Shaping a minibinder for a copper(I)-binding protein

How can a small helical protein suit a surface where greasy and charged groups lie side by side? The target, a copper(I)-binding protein from Propionibacteriales, offers strands and loops that mix aromatic and aliphatic side chains with arginines and an aspartate. Covering nonpolar groups is generally favorable, whereas polar groups need partners to replace the water they lose.

Target sequence: MLSSRIGRGLAAGLVAVTLPVLAGCSSSGTQVAYTPSDGVWTNHGNLRLRNVVAVAPREGEATLVGTIFNNGSGADALTGVRVPGGQAKVGSGTVPLPARGVAVLGDTTSLGTAVPTTLTGAGLKPGLAVPVTFRFQRAGTVRLDILVVPRRGIWATVPPPGGGPKPRLPSKPLPG

Starting binder, 73 residues: SKAEEIFEQIKAYATLILSGKATVEDLDGLEEDIKLNVKEAVAVVQKIPGLSEKSEEEIAEILEQPVKDILNQ

Folding the sequences together gives this model.
Amino acid sequence: MLSSRIGRGLAAGLVAVTLPVLAGCSSSGTQVAYTPSDGVWTNHGNLRLRNVVAVAPREGEATLVGTIFNNGSGADALTGVRVPGGQAKVGSGTVPLPARGVAVLGDTTSLGTAVPTTLTGAGLKPGLAVPVTFRFQRAGTVRLDILVVPRRGIWATVPPPGGGPKPRLPSKPLPG
Amino acid sequence: SKAEEIFEQIKAYATLILSGKATVEDLDGLEEDIKLNVKEAVAVVQKIPGLSEKSEEEIAEILEQPVKDILNQ
């Protein structure tokens, strides 16, 4: 039934002299990470934080992107985000997390309309990790080291802090 | 087995959503934990470059390990 094309391995069987200079600067390494590690993953009580990343259009400011799942039977809320030496604004200040609910931060996806986010701070430089603290009404405080990525490539459509161009969706993120 | 059925169900729904053939509303009727696991699987892989150009078979293959990881946490 399933094609085993993938299992066949296509040992094109050749000896190619690979060019030098693949070391250290093979930025093609981000070509297709099947791994979810591009953003931070963590579990905190009944909350699951997935693909958390800071998308910086320029140094010192970023959109906080990520998805928060509340797998618990009780409601919670994101009540604060803190960046050392900086500031964070997330929605109107509180992001509801109903029981079994999902909150989408920073960048609208098929899972829902994004809550707008803005991070500012000198440590928000592409290529660095920045410790960011999340405060939840019931789950308490979670500190994550979040990668700062430039607003390019797969991140180019993320709305910049302060309200840049709206995301272009090829179609509504599903009609429902 | 029941576990295999749940694994395949999550992978199948996530594949359809990632390929643009289903929506989160199509998950209505599934048990709440299964719905959340489908959504988590989608969230995990949705930013892979070139995803819109991949076949359903390729997307399902990509989802194998993430769905296993989700079910084992």

Nothing here is measured in an experiment; structures and binding effects alike are computed. Each mutant is made from the best design so far, called the parent, and compared with it. Swaps always refer to the binder.

1. Q: Might the Val42Ile mutant be expected to bind the target more poorly? A: No; it should bind better, and it becomes the parent. Position 42, in the binder's second helix, rests against target Leu111 before and after the swap, though the binder shifts. The extra carbon of isoleucine probably fills the space beside that leucine more fully.

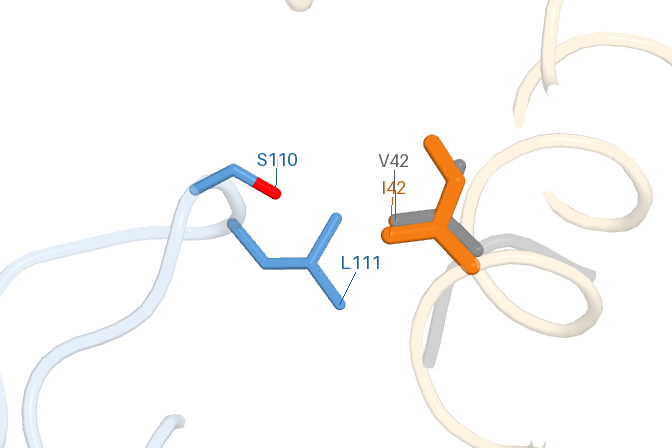
Val42Ile beside target Ser110 and Leu111, with the old side chain gray, the new one orange and target residues blue. Dashes in these pictures mark polar contacts in a single prediction; the description keeps to bonds found in a majority of the models.

2. Q: Should Ala43Asp be carried forward? A: No; it is predicted to undermine binding severely. In the parent, this second-helix alanine lies against target Thr67 and Phe69, with a backbone hydrogen bond to target Asn51. The mutant cannot be placed reliably, plausibly because a carboxylate is costly to bury in a close, partly aromatic spot.

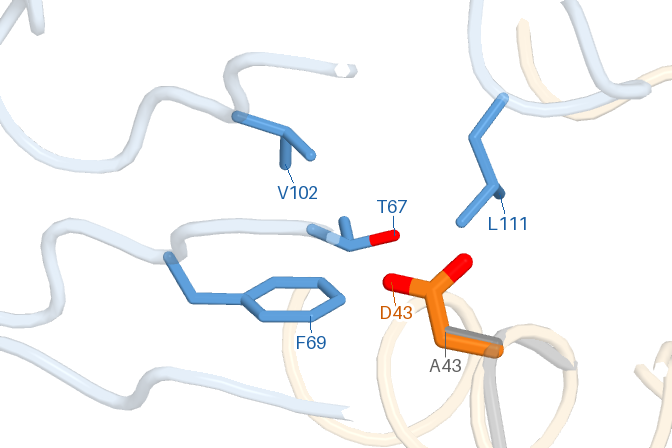
Ala43Asp overlaid on the parent's pose, near target Thr67, Phe69, Val102 and Leu111.

3. Q: Could you tell me whether Ile42Trp loses or gains affinity? A: It loses a great deal of predicted affinity. Where isoleucine meets target Leu111, tryptophan leaves no dependable model of the complex. Both side chains are hydrophobic, so the bulk of the indole ring is the likely problem.

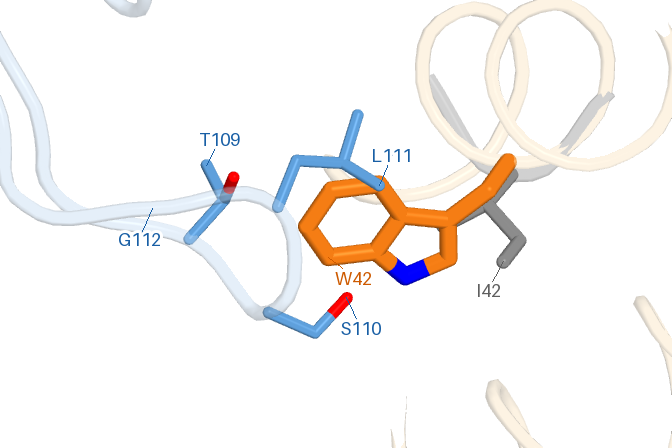
Ile42Trp overlaid on the parent's pose, beside target Thr109, Ser110, Leu111 and Gly112.

4. Q: Does Val24Thr compromise binding relative to the parent? A: Yes, the prediction is far worse. This binder loop valine also touches target Leu111, and with threonine the docking becomes uncertain. The two residues are nearly the same shape, which suggests that the cost lies in trading a methyl for a hydroxyl.

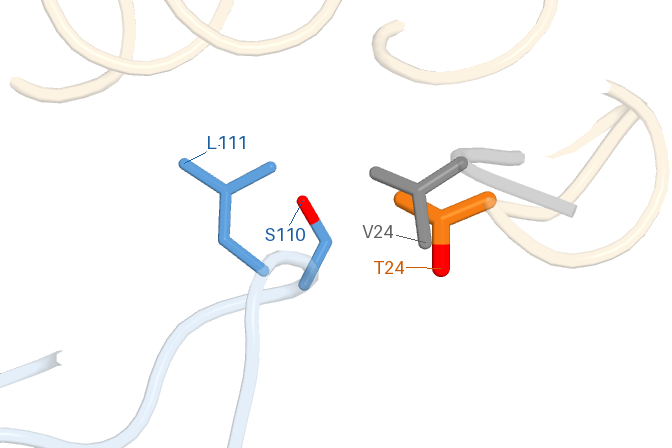
Val24Thr near target Ser110 and Leu111.

5. Q: Relative to the parent, is Ile42Thr a tighter or a looser binder? A: Much looser, as modelled. The parent's contact with target Leu111 gives way to a complex with no clear arrangement. Threonine is branched like valine and isoleucine but polar, so position 42 appears to need a nonpolar side chain as well as a moderate size.

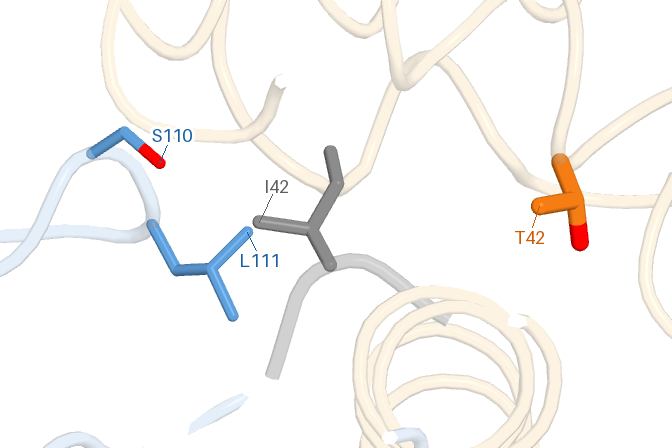
Ile42Thr overlaid on the parent's pose, beside target Ser110 and Leu111.

6. Q: Might a mutant combining Ala43Val, Glu58Val and Pro66Ala be expected to bind more poorly? A: Yes, poorer binding is expected. Binder Val43 keeps alanine's contacts and also reaches target Leu111, but the binder moves: its Val24 and Ile42 leave that leucine, and its Gln73 no longer leans on target Arg48. In the binder's third helix, position 58 has no lasting contact either way, and Ala66 touches target Tyr34 as proline does. Crowding at 43 may displace the helix, though the swaps cannot be judged separately.

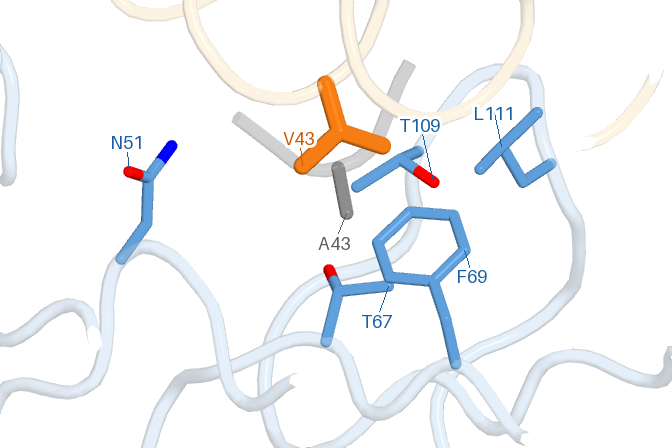
Ala43Val among target Asn51, Thr67, Phe69, Thr109 and Leu111.

7. Q: Should Leu36Trp be adopted? A: No; computed binding falls sharply. The parent's leucine, on the second helix, nestles among target Phe69, Asn71 and Arg100. The mutant has no trustworthy placement, perhaps because a rigid double ring cannot fit the space that leucine occupies.

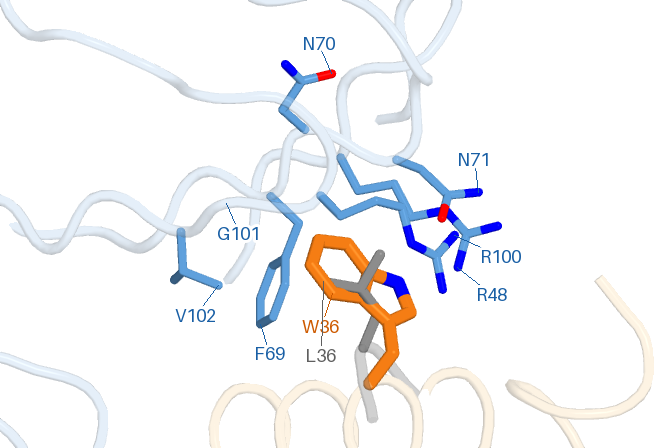
Leu36Trp with nearby target residues, including Phe69, Asn71 and Arg100.

8. Q: Does the Ala43Leu mutant lose or gain affinity? A: It is predicted to lose heavily. Alanine fits against target Thr67 and Phe69, while leucine yields no convincing complex. Since leucine is uncharged, this points to size as a limit, in keeping with the aspartate and valine mutants. The helix probably has to approach closely to make its backbone hydrogen bond to target Asn51.

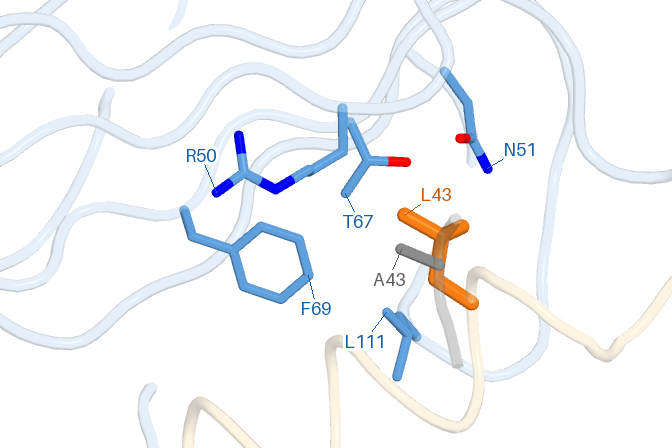
Ala43Leu among target Arg50, Asn51, Thr67, Phe69 and Leu111.

9. Q: Does Pro66Glu compromise binding? A: No, it is a predicted improvement, and it joins Val42Ile in the parent. Proline simply rests on target Tyr34, whereas glutamate hydrogen bonds to it, and binder Asp69 gives up its own bond to that tyrosine. As the binder resettles, its Val44 gains a backbone hydrogen bond to target Asn51, its Pro49 meets target Thr35, and its Glu58 meets target Val32. The benefit may come from these contacts, from relieving the third helix of a proline, or from both.

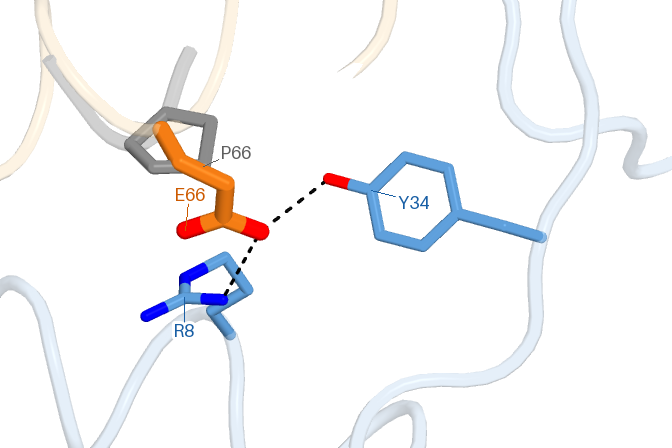
Pro66Glu near target Arg8 and Tyr34, with the old binder overlaid on the new pose.

10. Q: With Glu32Lys, Gln46Thr and Glu66Asp together, is binding tighter or looser? A: Far looser by prediction, with no reliable docking. In the parent, Glu32 only grazes target Arg100, Gln46 lies against target Thr109, and Glu66 bonds to target Tyr34. Lysine could repel the arginine, and the shorter threonine and aspartate could fall short of their partners, but no single swap can be blamed.

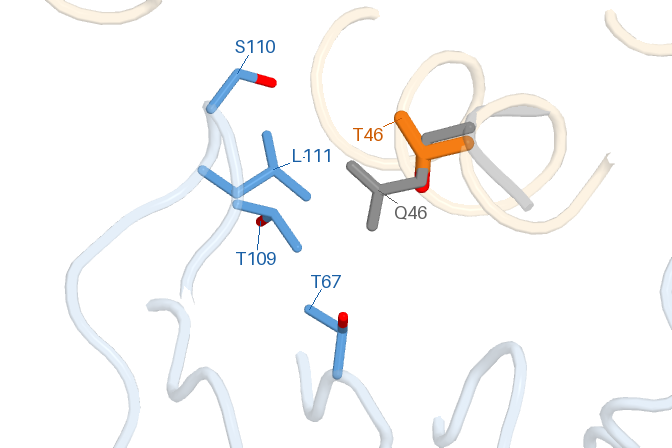
Gln46Thr overlaid on the parent's pose, near target Thr67, Thr109, Ser110 and Leu111.

11. Q: Might the combination of Val44His, Ile48Ser and Ile62Leu bind more poorly? A: Yes, much poorer binding is expected. The parent's Val44 makes a backbone hydrogen bond to target Asn51, its loop residue Ile48 touches target Tyr34, and its third-helix Ile62 covers target Val32 and Tyr34. The mutant's position on the target is unresolved. Loss of nonpolar cover around the tyrosine is one possible cause, and the bulkier histidine is another.

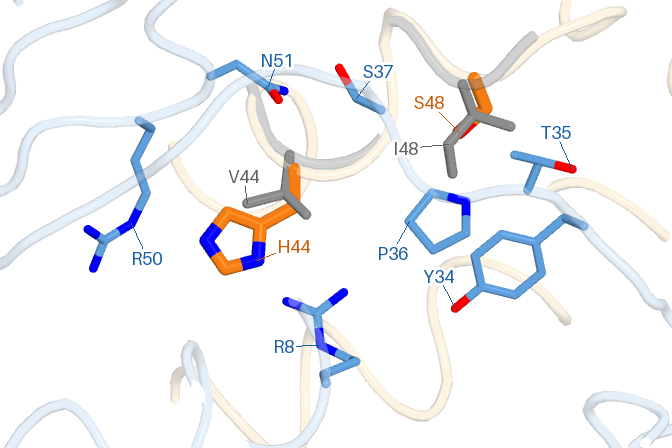
Ile48Ser and Val44His overlaid on the parent's pose, with target residues including Tyr34, Thr35, Arg50 and Asn51.

12. Q: Should Ile62Met go into the design? A: No; it seems to undermine predicted binding badly. Isoleucine sits against target Val32 and Tyr34, and with methionine no credible arrangement emerges. Being hydrophobic is apparently not enough here; isoleucine's compact, branched shape may matter to the contact or to the binder's own fold.

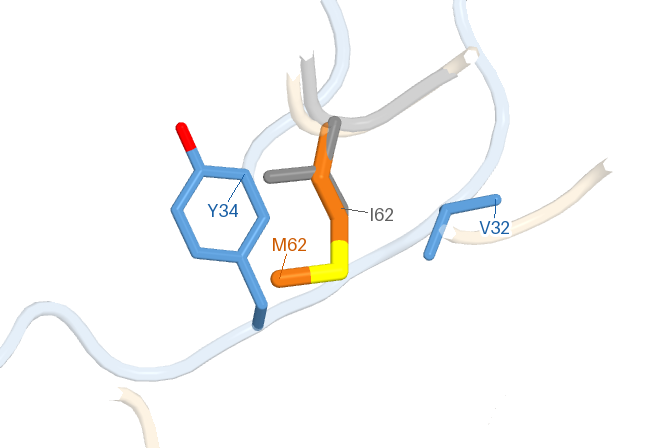
Ile62Met overlaid on the parent's pose, beside target Val32 and Tyr34.

13. Q: Could you say whether Lys39Ala loses or gains affinity? A: It loses a large amount of computed affinity. This second-helix lysine lies across target Phe69 and Leu111. Alanine keeps the phenylalanine contact but loses the leucine, touching target Leu174 instead as the binder moves. The lysine's long hydrocarbon stem probably serves as a nonpolar bridge that a methyl cannot supply.

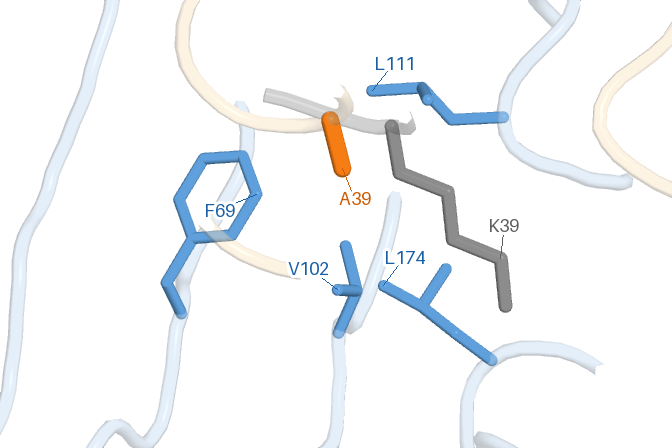
Lys39Ala with target Phe69, Val102, Leu111 and Leu174.

14. Q: Do Glu25Lys, Lys47Tyr and Ile48Met together compromise binding? A: No, they bring a large predicted improvement, and all three loop swaps enter the parent. Binder Lys47 forms a salt bridge with target Asp107 and touches target Trp155. Tyrosine keeps both partners, now hydrogen bonding to the aspartate, and also reaches target Asn51 and Val65. Binder Met48 retains the contact with target Tyr34, while position 25 has no persistent partner on the target. Elsewhere, binder Leu36 picks up target Phe69, and binder Val44 loses its backbone bond to target Asn51. The tyrosine's broader fit is an appealing explanation, but that swap is not tested alone.

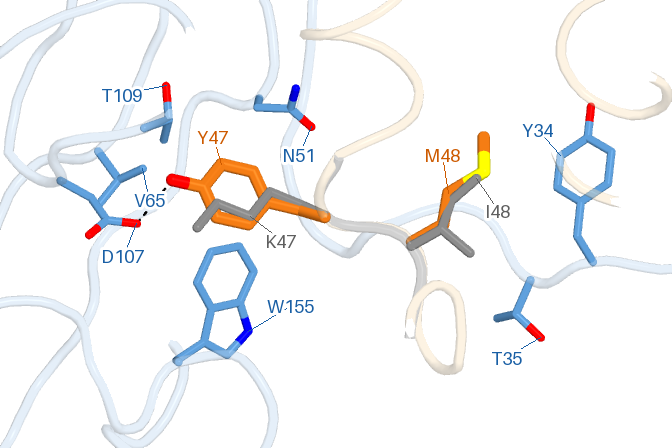
Lys47Tyr and Ile48Met with target residues including Tyr34, Asn51, Val65, Asp107 and Trp155.

15. Q: Is Met48Phe a tighter or a looser binder than the parent? A: Looser, according to the prediction. Methionine touches target Tyr34, but phenylalanine finds no stable contact. Binder Ile62 also loses that tyrosine, binder Tyr47 leaves target Asn51, and binder Gln73 loses its hydrogen bond to target Arg50, although binder Val44 regains its backbone bond. A rigid ring seems less able to settle here than methionine or isoleucine.

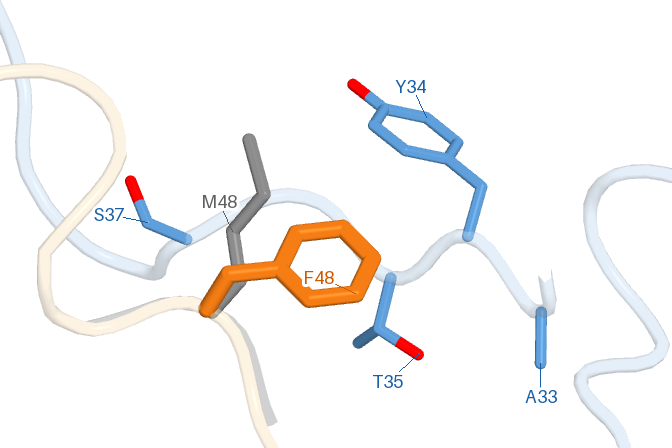
Met48Phe near target Ala33, Tyr34, Thr35 and Ser37.

16. Q: Might Ala22Leu be expected to bind more poorly? A: No; binding should be similar, and the parent stays. Neither residue at this binder loop position holds on to the target. Changes elsewhere may cancel out: binder Glu40, Val44 and Glu66 gain contacts with target Arg48, Asn51 and Tyr34 respectively, while binder Gln73 lets go of target Arg48 and Arg50.

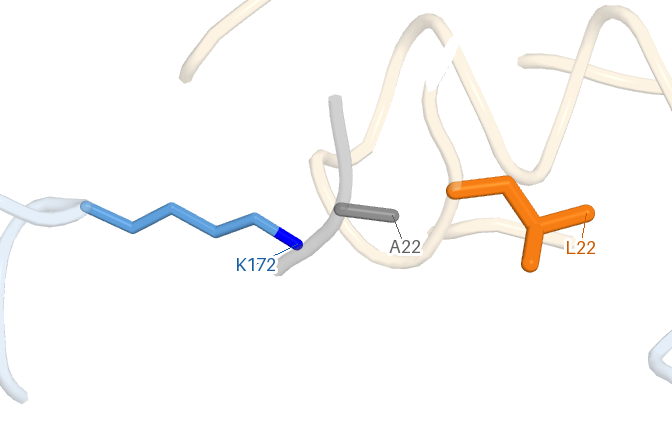
Ala22Leu with target Lys172.

17. Q: Should Glu61Lys be carried forward? A: It is optional; predicted binding is about the same, and the parent is kept. This third-helix glutamate touches target Gln31 and Val32 and hydrogen bonds to the glutamine's backbone. Lysine keeps only the valine contact, the binder shifts, and its Leu36 leaves target Phe69. The contacts do not explain why these losses cost so little.

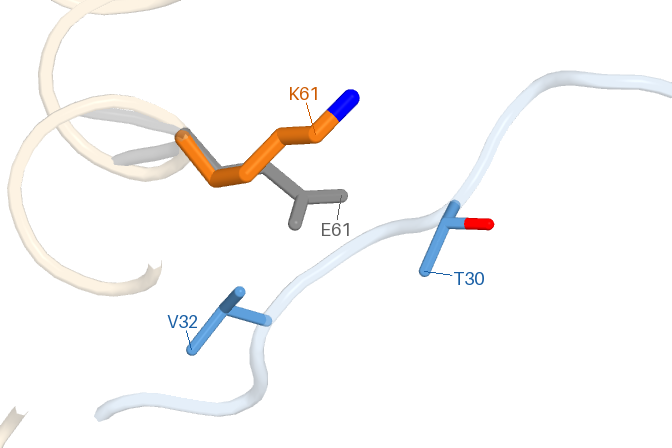
Glu61Lys near target Thr30 and Val32, with the old binder overlaid on the new pose.

The best design is mutant 14, which carries Glu25Lys, Val42Ile, Lys47Tyr, Ile48Met and Pro66Glu. It is predicted to bind far better than the starting design, and its interface is modelled with confidence.

Final sequence: SKAEEIFEQIKAYATLILSGKATVKDLDGLEEDIKLNVKEAIAVVQYMPGLSEKSEEEIAEILEQEVKDILNQ

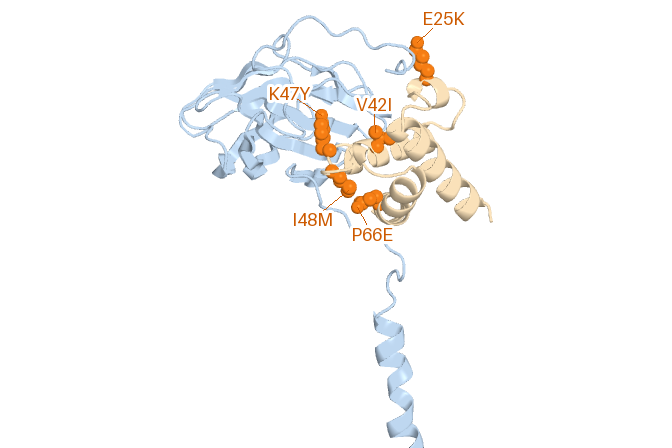
The whole final complex, with the target pale blue, the binder pale orange and side chains that differ from the start as orange spheres.

The predictions favor a second helix fitted closely against target Phe69 and Leu111. On the binder, that means leucine at 36, a long side chain such as lysine at 39, isoleucine at 42 and a small alanine at 43. Valine is preferred to threonine at 24, although it is not among the final design's contacts. Binder Asp33 forms a salt bridge with target Arg100, and binder Glu40 with target Arg48 and Arg50, though neither acid is tested by a swap.

Beyond that helix, the favored binder sets Tyr47 against target Val65, Asp107 and Trp155, a choice supported only as part of a combination. It surrounds target Tyr34 with a flexible nonpolar Met48, a branched Ile62 and a hydrogen-bonding Glu66. Binder positions 22 and 61 tolerate the swaps tried. The predictions argue against large rings at 36, 42 and 48, polar replacements at 24 and 42, enlarging 43, trimming 39 to alanine, and methionine at 62.